User: The target is the type II toxin-antitoxin system HicB family antitoxin from Bilophila wadsworthia, and the binder is a 72-residue miniprotein. Structures and outcomes here are all computed; no binding has been measured.

Target: MVRYYYAAFIPDEESGFSIFCPDFPEVASQGETVEECIDMAAEAIALSVEEYVKARKPLPEPCRLEEARRRIEKELAELEAPAAGEILYQLISAPIVDLSSGASC

Starting design, the first parent: MTRREHLFKVVASRLRGFLADLPDDDSPEGRRARALIELLAEDKATDEDFDFLYEYFGDQFPSAFDAIKRLQ

Backbone model:
Amino acid sequence: MVRYYYAAFIPDEESGFSIFCPDFPEVASQGETVEECIDMAAEAIALSVEEYVKARKPLPEPCRLEEARRRIEKELAELEAPAAGEILYQLISAPIVDLSSGASC
Amino acid sequence: MTRREHLFKVVASRLRGFLADLPDDDSPEGRRARALIELLAEDKATDEDFDFLYEYFGDQFPSAFDAIKRLQ
Repeated sequence: MVRYYYAAFIPDEESGFSIFCPDFPEVASQGETVEECIDMAAEAIALSVEEYVKARKPLPEPCRLEEARRRIEKELAELEAPAAGEILYQLISAPIVDLSSGASC
Repeated sequence: MTRREHLFKVVASRLRGFLADLPDDDSPEGRRARALIELLAEDKATDEDFDFLYEYFGDQFPSAFDAIKRLQ
């Protein structure tokens, strides 16, 4: 099973991006290029998904683009942390390991 | 604003929110964690401070702490 979550790539004033996911508050990462950021976001989201599965918690429902944008922009405004340019929103695939595979420990 | 500033401000805010959802921790460790979150937000946390926060939060924020450590 695969789910798709938006990640926000917030441009740096010099180069690269910071990476946050509105659906997973614990996810943060960074990268130099959009290609690198896609890989880093996928890795970070996969780590969070693994923790939800281990804890037997339901995964967050993916928000739509407009909700992702609204949440990220609100958060940055509240923190007085404006983006240096246009924020990029990318759908990131997150493979979900089924608990029925027998994680008994 | 830079990647570093965004990461520190946003991660600190999310750690703050995580603690707000938990029962009070008025131990010396809990008070230290809350103080160090504010230093993190201001880009004033030392390597020792990061190690304390990492241990205090356990594996709840692994990608966030890894991203911050790579900026050190």

User: The first design changes Arg14 to Leu, in the binder's helix 1, and Gln60 to Ile, in a loop. How does it fare?

Advisor: It is disfavored by the calculation, so the parent stays. In the parent, Arg14 rests against target Pro25, its side chain hydrogen-bonds to the backbone of Pro25 and Val27, and it forms a salt bridge with Glu75. Leu14 touches Pro25 and Glu26 but, being uncharged, cannot replace that salt bridge, which probably matters. Gln60 only grazes Glu26, and Ile60 has no steady contact.

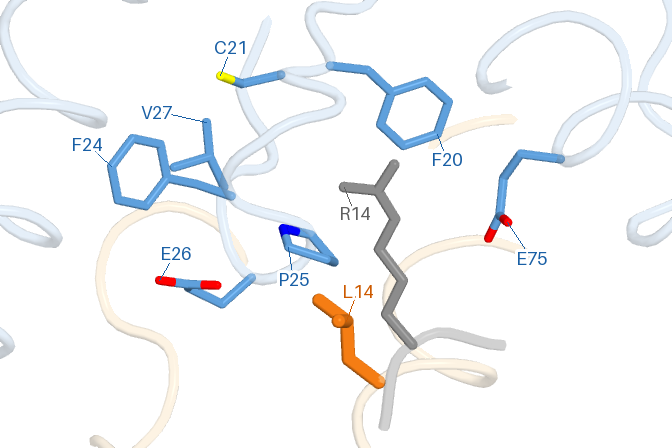
Arg14 to Leu, with the old side chain in gray, the new one in orange and target residues including Pro25, Val27 and Glu75 in blue. In every panel, a dashed line is a polar contact in that particular model; the discussion ignores those that don't recur across predictions.

User: Next, Val10 to Tyr in helix 1 and Ser63 to Tyr in helix 4.

Advisor: Computed binding goes down, and the parent is kept. Val10 sits against target Phe20. Ser63 touches Ala44, and its side chain hydrogen-bonds to the backbone of Glu26 and Ala28. The model gives no reliable pose for the pair of mutations, so new contacts can't be read. Two much larger side chains may simply not fit, but the pair can't be separated.

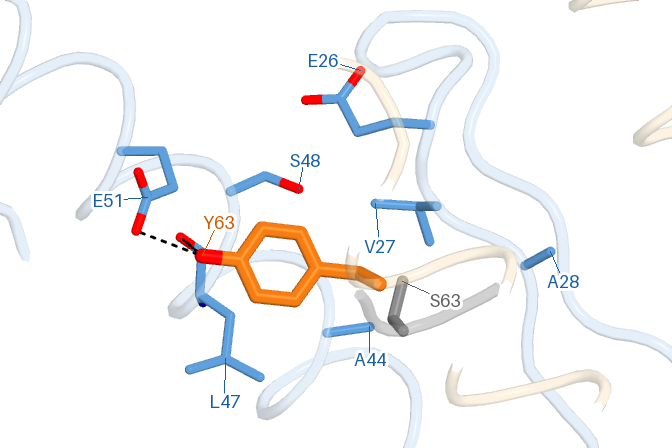
Ser63 to Tyr, near target residues Glu26, Ala28 and Ala44.

User: What if Ser63 becomes Ala instead, along with Val11 to Leu in helix 1?

Advisor: This design comes out level with the parent, which remains in place. Ala63 still touches target Ala44 but has lost the side-chain hydrogen bonds to Glu26 and Ala28. Val11's slight contact with Ala28 disappears in Leu11, while the binder's Leu7 shifts from Gln30 towards Ala28. The prediction seems to tolerate losing Ser63's hydrogen bonds when the replacement is small.

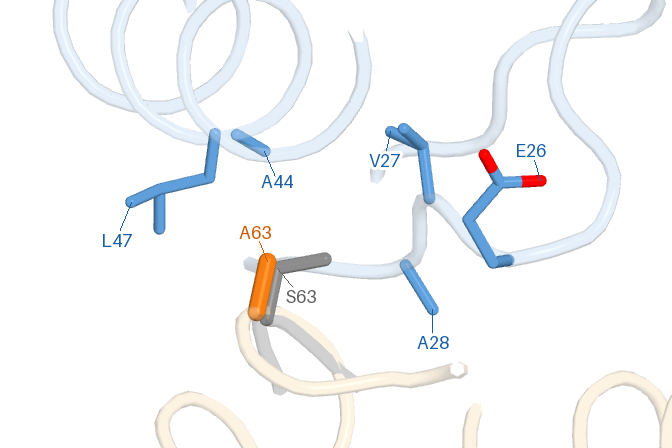
Ser63 to Ala, near target residues Glu26, Ala28 and Ala44.

User: Now three together: Thr2 to Glu near the start of the chain, Leu7 to Asn in helix 1, and Asp59 to Tyr in a loop.

Advisor: It is strongly disfavored, and the parent stands. Leu7 lies on target Phe20 and Gln30, Thr2 touches Glu13, and Asp59 is only just in reach of Glu51. With the three mutations the model has no pose it can trust. Polar Asn is a poor match for Phe20, which may contribute, though no single change can be blamed.

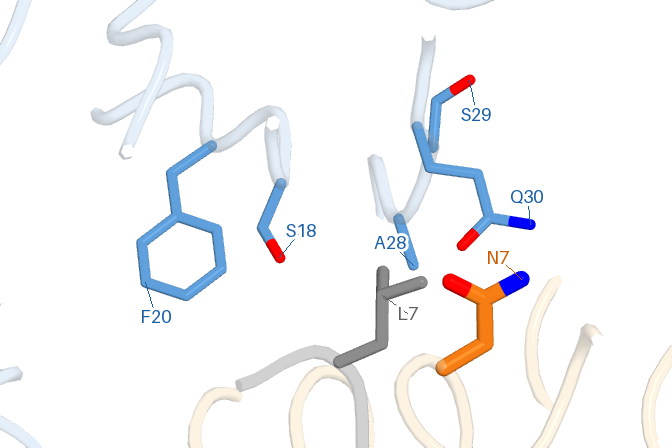
Leu7 to Asn, near target residues Ser18, Phe20 and Gln30.

User: Arg3 to His in helix 1, Gln60 to Tyr and Ser63 to Tyr?

Advisor: This one is expected to hurt, so nothing is carried forward. Arg3 is a hub in the parent: it touches Asp12, Gly16, Phe17 and Ser18, hydrogen-bonds to Gln30 and forms a salt bridge with Glu32. His3 keeps many of these contacts but not the salt bridge, plausibly because His is mostly uncharged at neutral pH. Tyr63 moves from Ala44 to Leu47 and loses Ser63's hydrogen bonds, while Tyr60 gains only faint contacts.

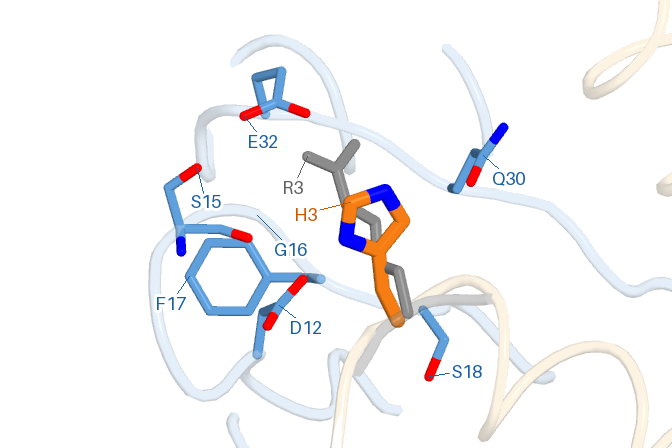
Arg3 to His, near target residues Asp12, Ser18, Gln30 and Glu32.

User: Thr2 to Tyr, Phe61 to Arg in the loop before helix 4, and, within that helix, Ser63 to Ile and Ala67 to Met.

Advisor: Computed binding falls, and the parent is unchanged. Tyr2 spreads over target Glu13 and Glu14, but Arg61, Ile63 and Met67 hold no steady contact, where Phe61 had met Glu26, Ser63 Ala44, and Ala67 Ser29. The binder's Met1 also loses its backbone hydrogen bonds to Glu13. The larger residues at 63 and 67 may push helix 4 away, but four mutations arrive at once.

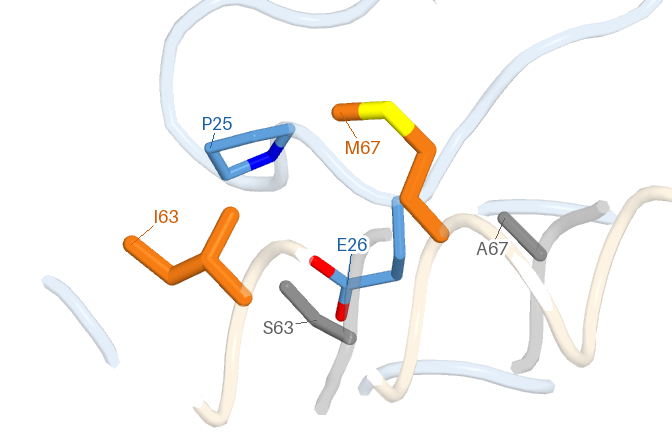
Ser63 to Ile and Ala67 to Met, with the old binder laid onto the new pose, near target residues Pro25 and Glu26.

User: Leu7 to Gly with Ser63 to Val?

Advisor: The calculation disfavors it heavily, and the parent holds. Gly7 has no side chain to cover target Phe20 and Gln30 as Leu7 does, a likely part of the loss. Val63 cannot make Ser63's side-chain hydrogen bonds. The predicted pose is too uncertain to show what replaces these contacts.

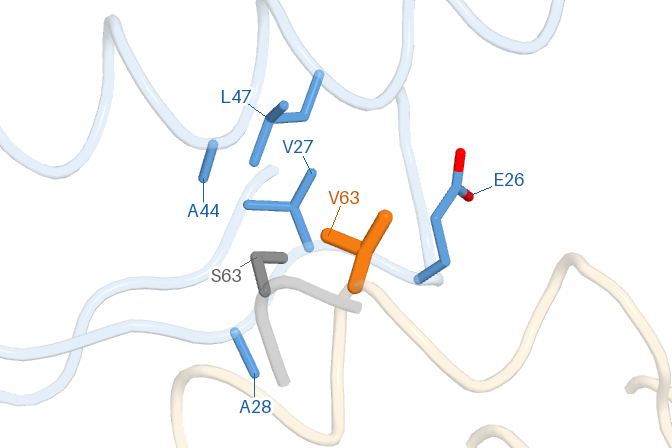
Ser63 to Val, near target residues Glu26, Ala28 and Ala44.

User: Four mutations now: Val11 to Ile and Phe18 to Ala in helix 1, Pro62 to Ala and Ala64 to Met in helix 4.

Advisor: This design is favored, and all four mutations pass into the new parent. Ile11 now rests on target Ala28, which Val11 only brushed, and Met64 covers Glu26 and Ala28, where Ala64 made slight contact. Positions 18 and 62 don't touch the target before or after. Lys9's side chain gains hydrogen bonds to the backbone of Leu79 and Glu80, although Thr2 and Arg3 lose some contacts. The added nonpolar surface near Ala28 may help, but the four aren't tested apart.

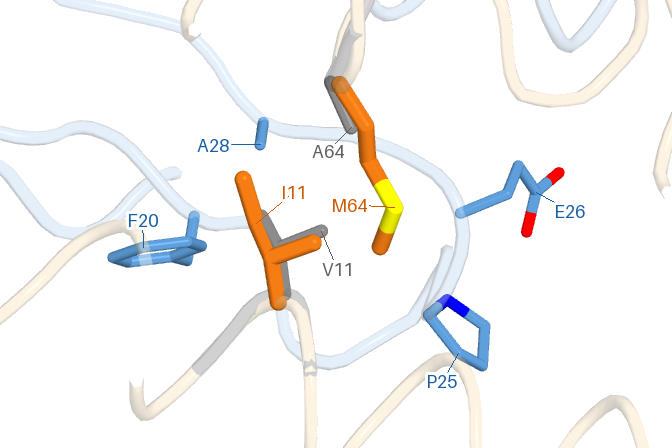
Ala64 to Met and Val11 to Ile, near target residues Phe20, Glu26 and Ala28.

User: On that parent, Leu7 to Lys, Val10 to Ser and Ala67 to Met.

Advisor: Computed binding drops sharply, so the parent stays. Lys7 gains a salt bridge with target Asp12 and a hydrogen bond to Gln30, but gives up Leu7's cover of Ser18 and Phe20. Ser10 keeps Phe20 and loses Leu79. Met67 touches Ala28 and Ser29, without the backbone hydrogen bond to Gln30 that Ala67 makes. Trading nonpolar contact for charge and polarity looks unfavorable here.

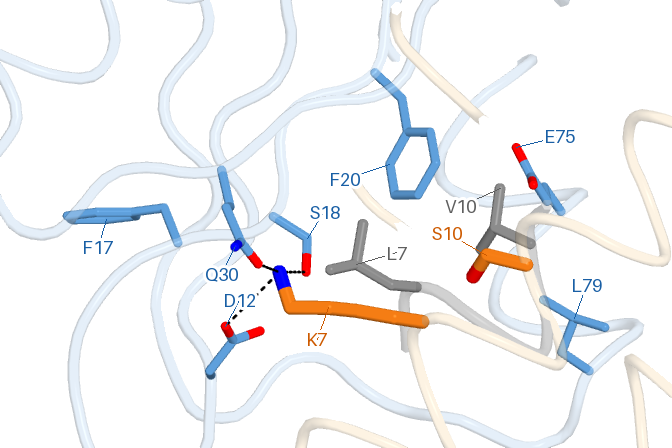
Leu7 to Lys and Val10 to Ser, near target residues Asp12, Phe20, Gln30 and Leu79.

User: Asp59 sits close to target Glu51, a like charge. What about Asp59 to Gln, with Phe61 to Glu and Ala67 to Met?

Advisor: It is far worse by the calculation, and the parent is retained. Gln59 removes the like charge but also loses contact with Glu51. Glu61 no longer touches Glu26, perhaps because both are negative. Met67 turns to Val27 and Ala44, losing Ser29 and the hydrogen bond to Gln30. A new salt bridge from the binder's Arg70 to Glu43 doesn't make up for this.

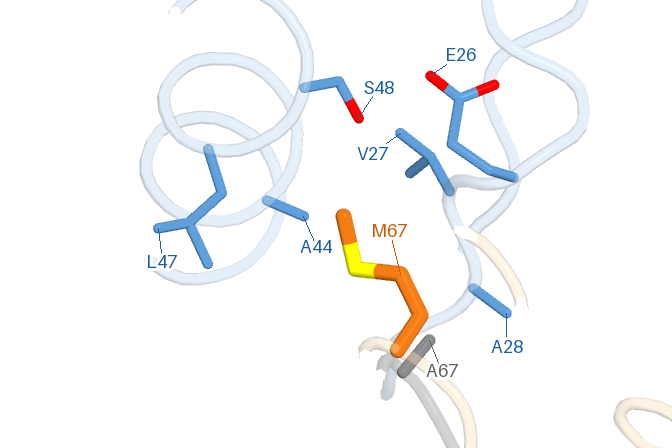
Ala67 to Met, with the old binder laid onto the new pose, near target residues Val27, Ala28 and Ala44.

User: Arg3 to Tyr, Arg14 to Gln, Ser63 to Trp and Ala67 to Tyr?

Advisor: A large predicted loss; none of it is kept. The parent's Arg3 forms salt bridges with target Asp12 and Glu32, and its Arg14 forms one with Glu75. Neither Tyr nor Gln carries a charge to replace them, a probable cost. Trp63 and Tyr67 are also far bulkier than Ser and Ala. No dependable pose emerges, so the shares can't be divided.

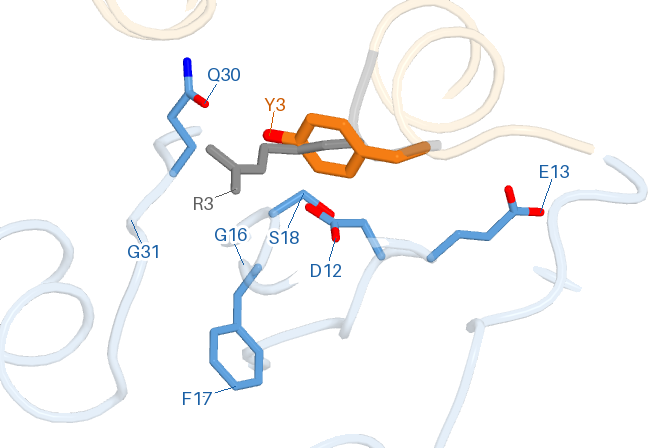
Arg3 to Tyr, with the variant laid onto the earlier design's pose, near target residues Asp12, Phe17, Ser18 and Gln30.

User: Then Arg3 to His, Leu7 to Asn, Arg14 to Phe and Ala67 to Arg.

Advisor: This too is expected to hurt badly, and the parent is untouched. Phe14 could still meet target Phe20 and Pro25, as Arg14 does, but not pair with Glu75. Asn7 swaps a nonpolar side chain for a polar one beside Phe20. Those are plausible costs, but the model finds no convincing pose and all four positions change together.

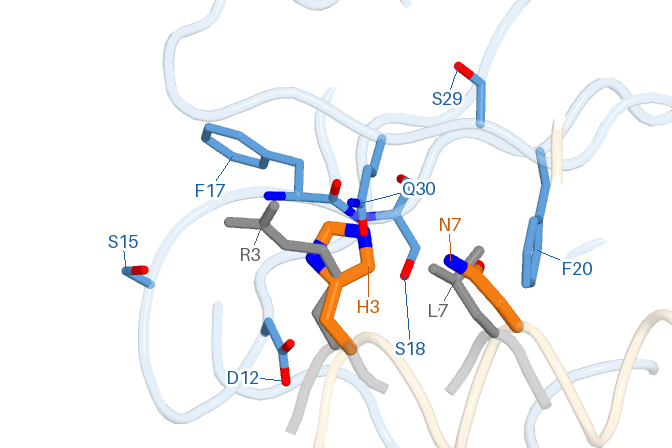
Arg3 to His and Leu7 to Asn, near target residues Asp12, Ser18, Phe20 and Gln30.

User: A smaller set: Arg14 to Asp and Ala67 to Met.

Advisor: Even so, the calculation marks it down severely, and the parent remains. Arg14 pairs with target Glu75 and its side chain hydrogen-bonds to the backbone of Cys21. Asp14 reverses the charge, so attraction to Glu75 would probably become repulsion. Met67 may add to the loss; the pose is too unsure to tell.

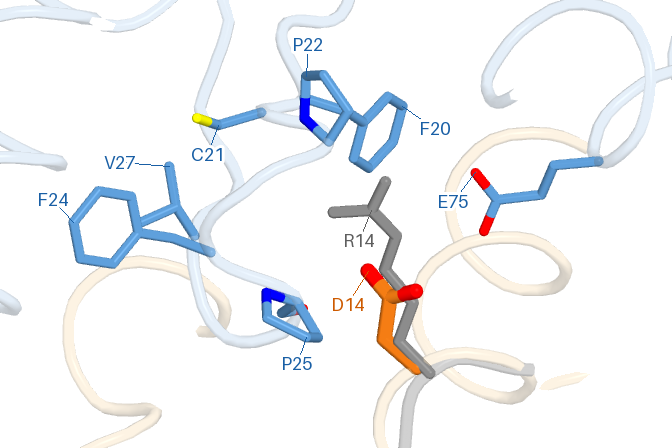
Arg14 to Asp, with the variant laid onto the earlier design's pose, near target residues Phe20, Cys21, Pro25 and Glu75.

User: Val10 to Ile, Arg14 to Tyr, Ala67 to Leu, and Leu71 to Gln near the end of helix 4?

Advisor: Computed binding goes down by a wide margin, leaving the parent as it was. Val10 lies on target Phe20 and Leu79, and Ile is a mild change there. Tyr14 is the clearer suspect, since it lacks the charge that pairs with Glu75. Leu71 makes only slight contact with Gln30. Without a settled pose, this remains a guess.

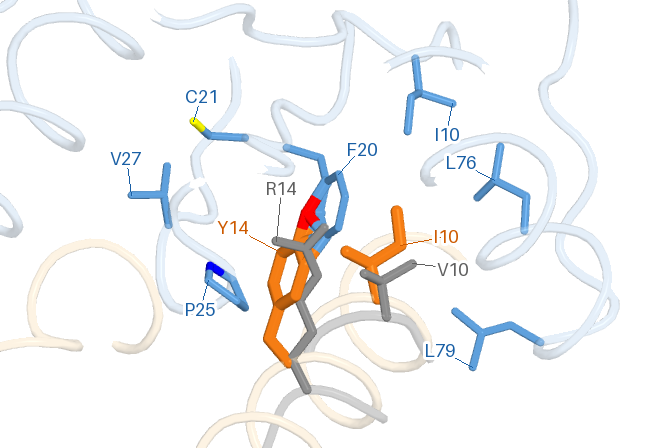
Arg14 to Tyr and Val10 to Ile, near target residues Phe20, Cys21, Pro25 and Leu79.

User: Leu7 to Trp, Lys9 to Glu, Gln60 to Asp, and Arg70 to Glu in helix 4.

Advisor: Strongly disfavored again, with no change of parent. Three of the mutations make the binder more negative, and Gln60 touches target Glu26 and Glu51, so repulsion is a fair inference. Trp7 is also much larger than the Leu that fits against Ser18, Phe20 and Gln30. The model offers no firm pose to weigh one against another.

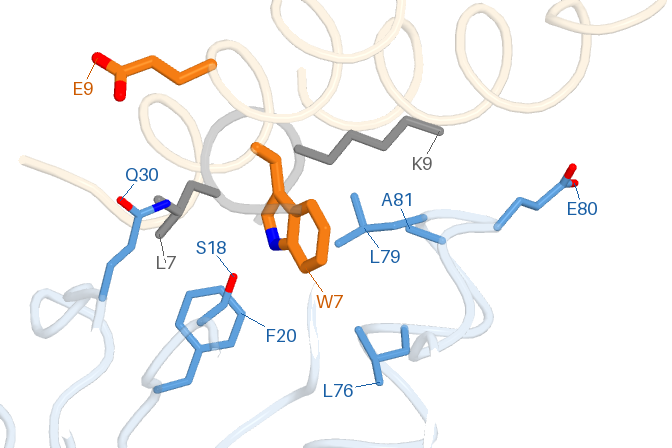
Leu7 to Trp and Lys9 to Glu, near target residues Phe20, Gln30, Leu79 and Glu80.

User: His6 to Thr in helix 1, with Ile68 to Leu in helix 4?

Advisor: This pair is favored by the calculation, and both mutations join the parent. The contacts don't explain why. His6 touches target Ala81 and its side chain hydrogen-bonds to the backbone of Ala81 and Pro82; Thr6 has only slight contact with Ser18 and Phe20. Residue 68 doesn't touch the target in either form.

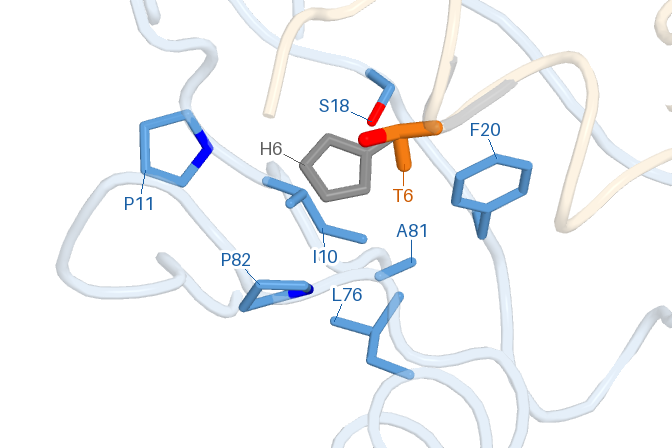
His6 to Thr, near target residues Ser18, Phe20, Ala81 and Pro82.

User: From this parent, Ile11 back to Val, with Arg70 to Tyr.

Advisor: Computed binding goes down, so Ile11 and Arg70 stay. Val11 has only light contact with target Phe20 and Ala28, where Ile11 sits firmly on Ala28; the shorter side chain may cover less. Tyr70 rests on Gln30 but loses Arg70's faint contact with Met40. Either mutation could be responsible.

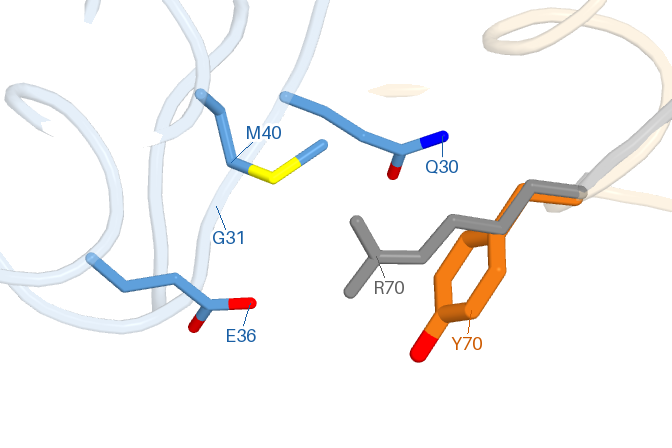
Arg70 to Tyr, near target residues Gln30 and Met40.

User: Asp24 to Ile and Asp26 to Tyr, both in a loop, plus Phe61 to Tyr.

Advisor: It is expected to help, and the three mutations enter the parent. Tyr61 keeps Phe61's contact with target Glu26, which fits with both being aromatic. Residues 24 and 26 have no steady target contact before or after, so the modelled interface doesn't show where the gain comes from.

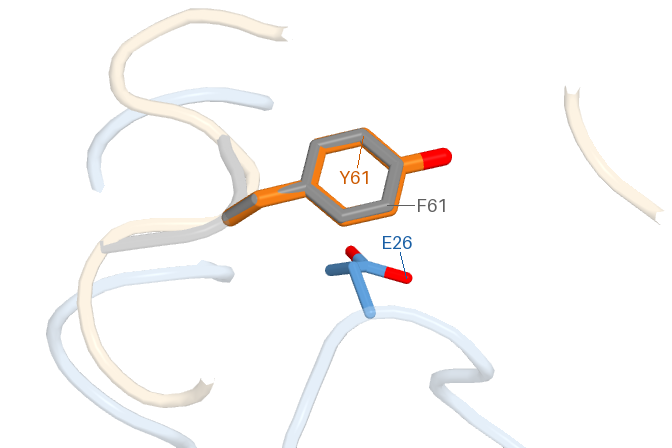
Phe61 to Tyr, near target residue Glu26.

User: And Glu42 to Ala in helix 2, with Gln60 to Leu?

Advisor: No real change is predicted, and the parent is kept. Leu60 gives up Gln60's hydrogen bond to target Glu26 but reaches Ser48 and Tyr52 as well as Glu26 and Glu51. The extra nonpolar contact may offset the lost hydrogen bond. Position 42 is away from the target in both forms.

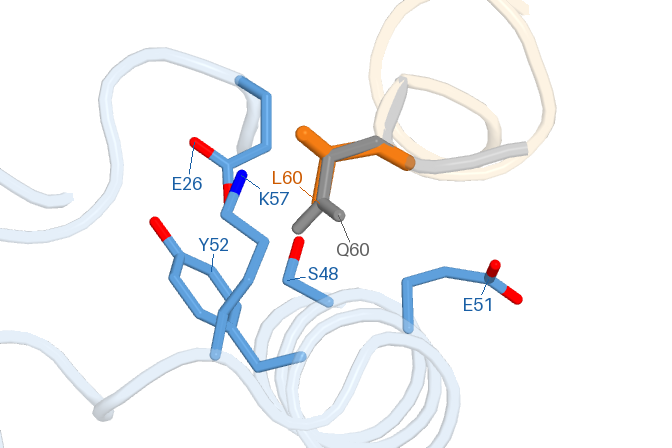
Gln60 to Leu, near target residues Glu26, Ser48, Glu51 and Tyr52.

User: Which design is the overall best?

Advisor: The parent that gained Asp24 to Ile, Asp26 to Tyr and Phe61 to Tyr. It also carries His6 to Thr, Val11 to Ile, Phe18 to Ala, Pro62 to Ala, Ala64 to Met and Ile68 to Leu, and is predicted to be far better than the start.

Final design: MTRRETLFKVIASRLRGALADLPIDYSPEGRRARALIELLAEDKATDEDFDFLYEYFGDQYASMFDALKRLQ

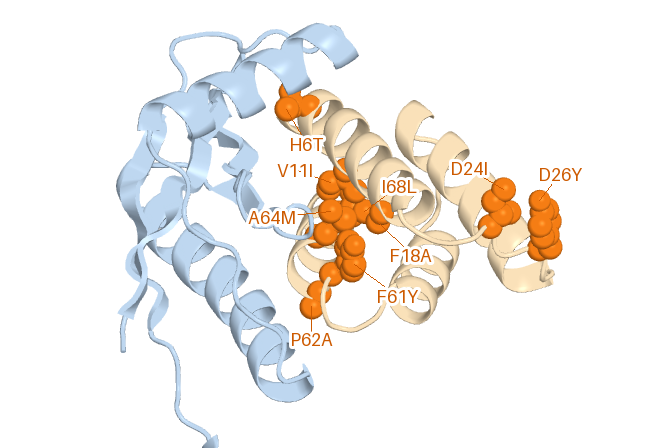
The whole final complex, with the target in pale blue, the binder in pale orange and the side chains that differ from the start as orange spheres.

User: So what does this target want from a binder?

Advisor: The predictions favor a helix 1 that sets nonpolar residues between positive ones. Leu7 covers target Ser18, Phe20 and Gln30, and every replacement tried, whether polar, charged, tiny or very large, falls in a design that loses heavily. Val10 on Phe20 and Leu79 is also best left alone, and Ile11 suits Ala28. Arg3 answers Asp12 and Glu32, and Arg14 answers Glu75; no uncharged or negative substitute at either position appears in a design that holds level.

Helix 4 needs small residues where it runs close. At 67, Ala is favored over Met, Leu, Tyr and Arg. At 63, Ser or Ala is tolerated, while larger residues appear only in losing designs. Met64 seems to suit Glu26 and Ala28, and an aromatic residue at 61 suits Glu26 better than Arg or Glu appears to. Position 60 accepts Gln or Leu.

Avoid adding negative charge near the target's acidic residues, bulk at 63 and 67, and polar groups against Phe20. These lessons keep some doubt, because every mutation was tried in company, and the gains that came with Thr6 and with the changes at 24 and 26 remain unexplained by contacts.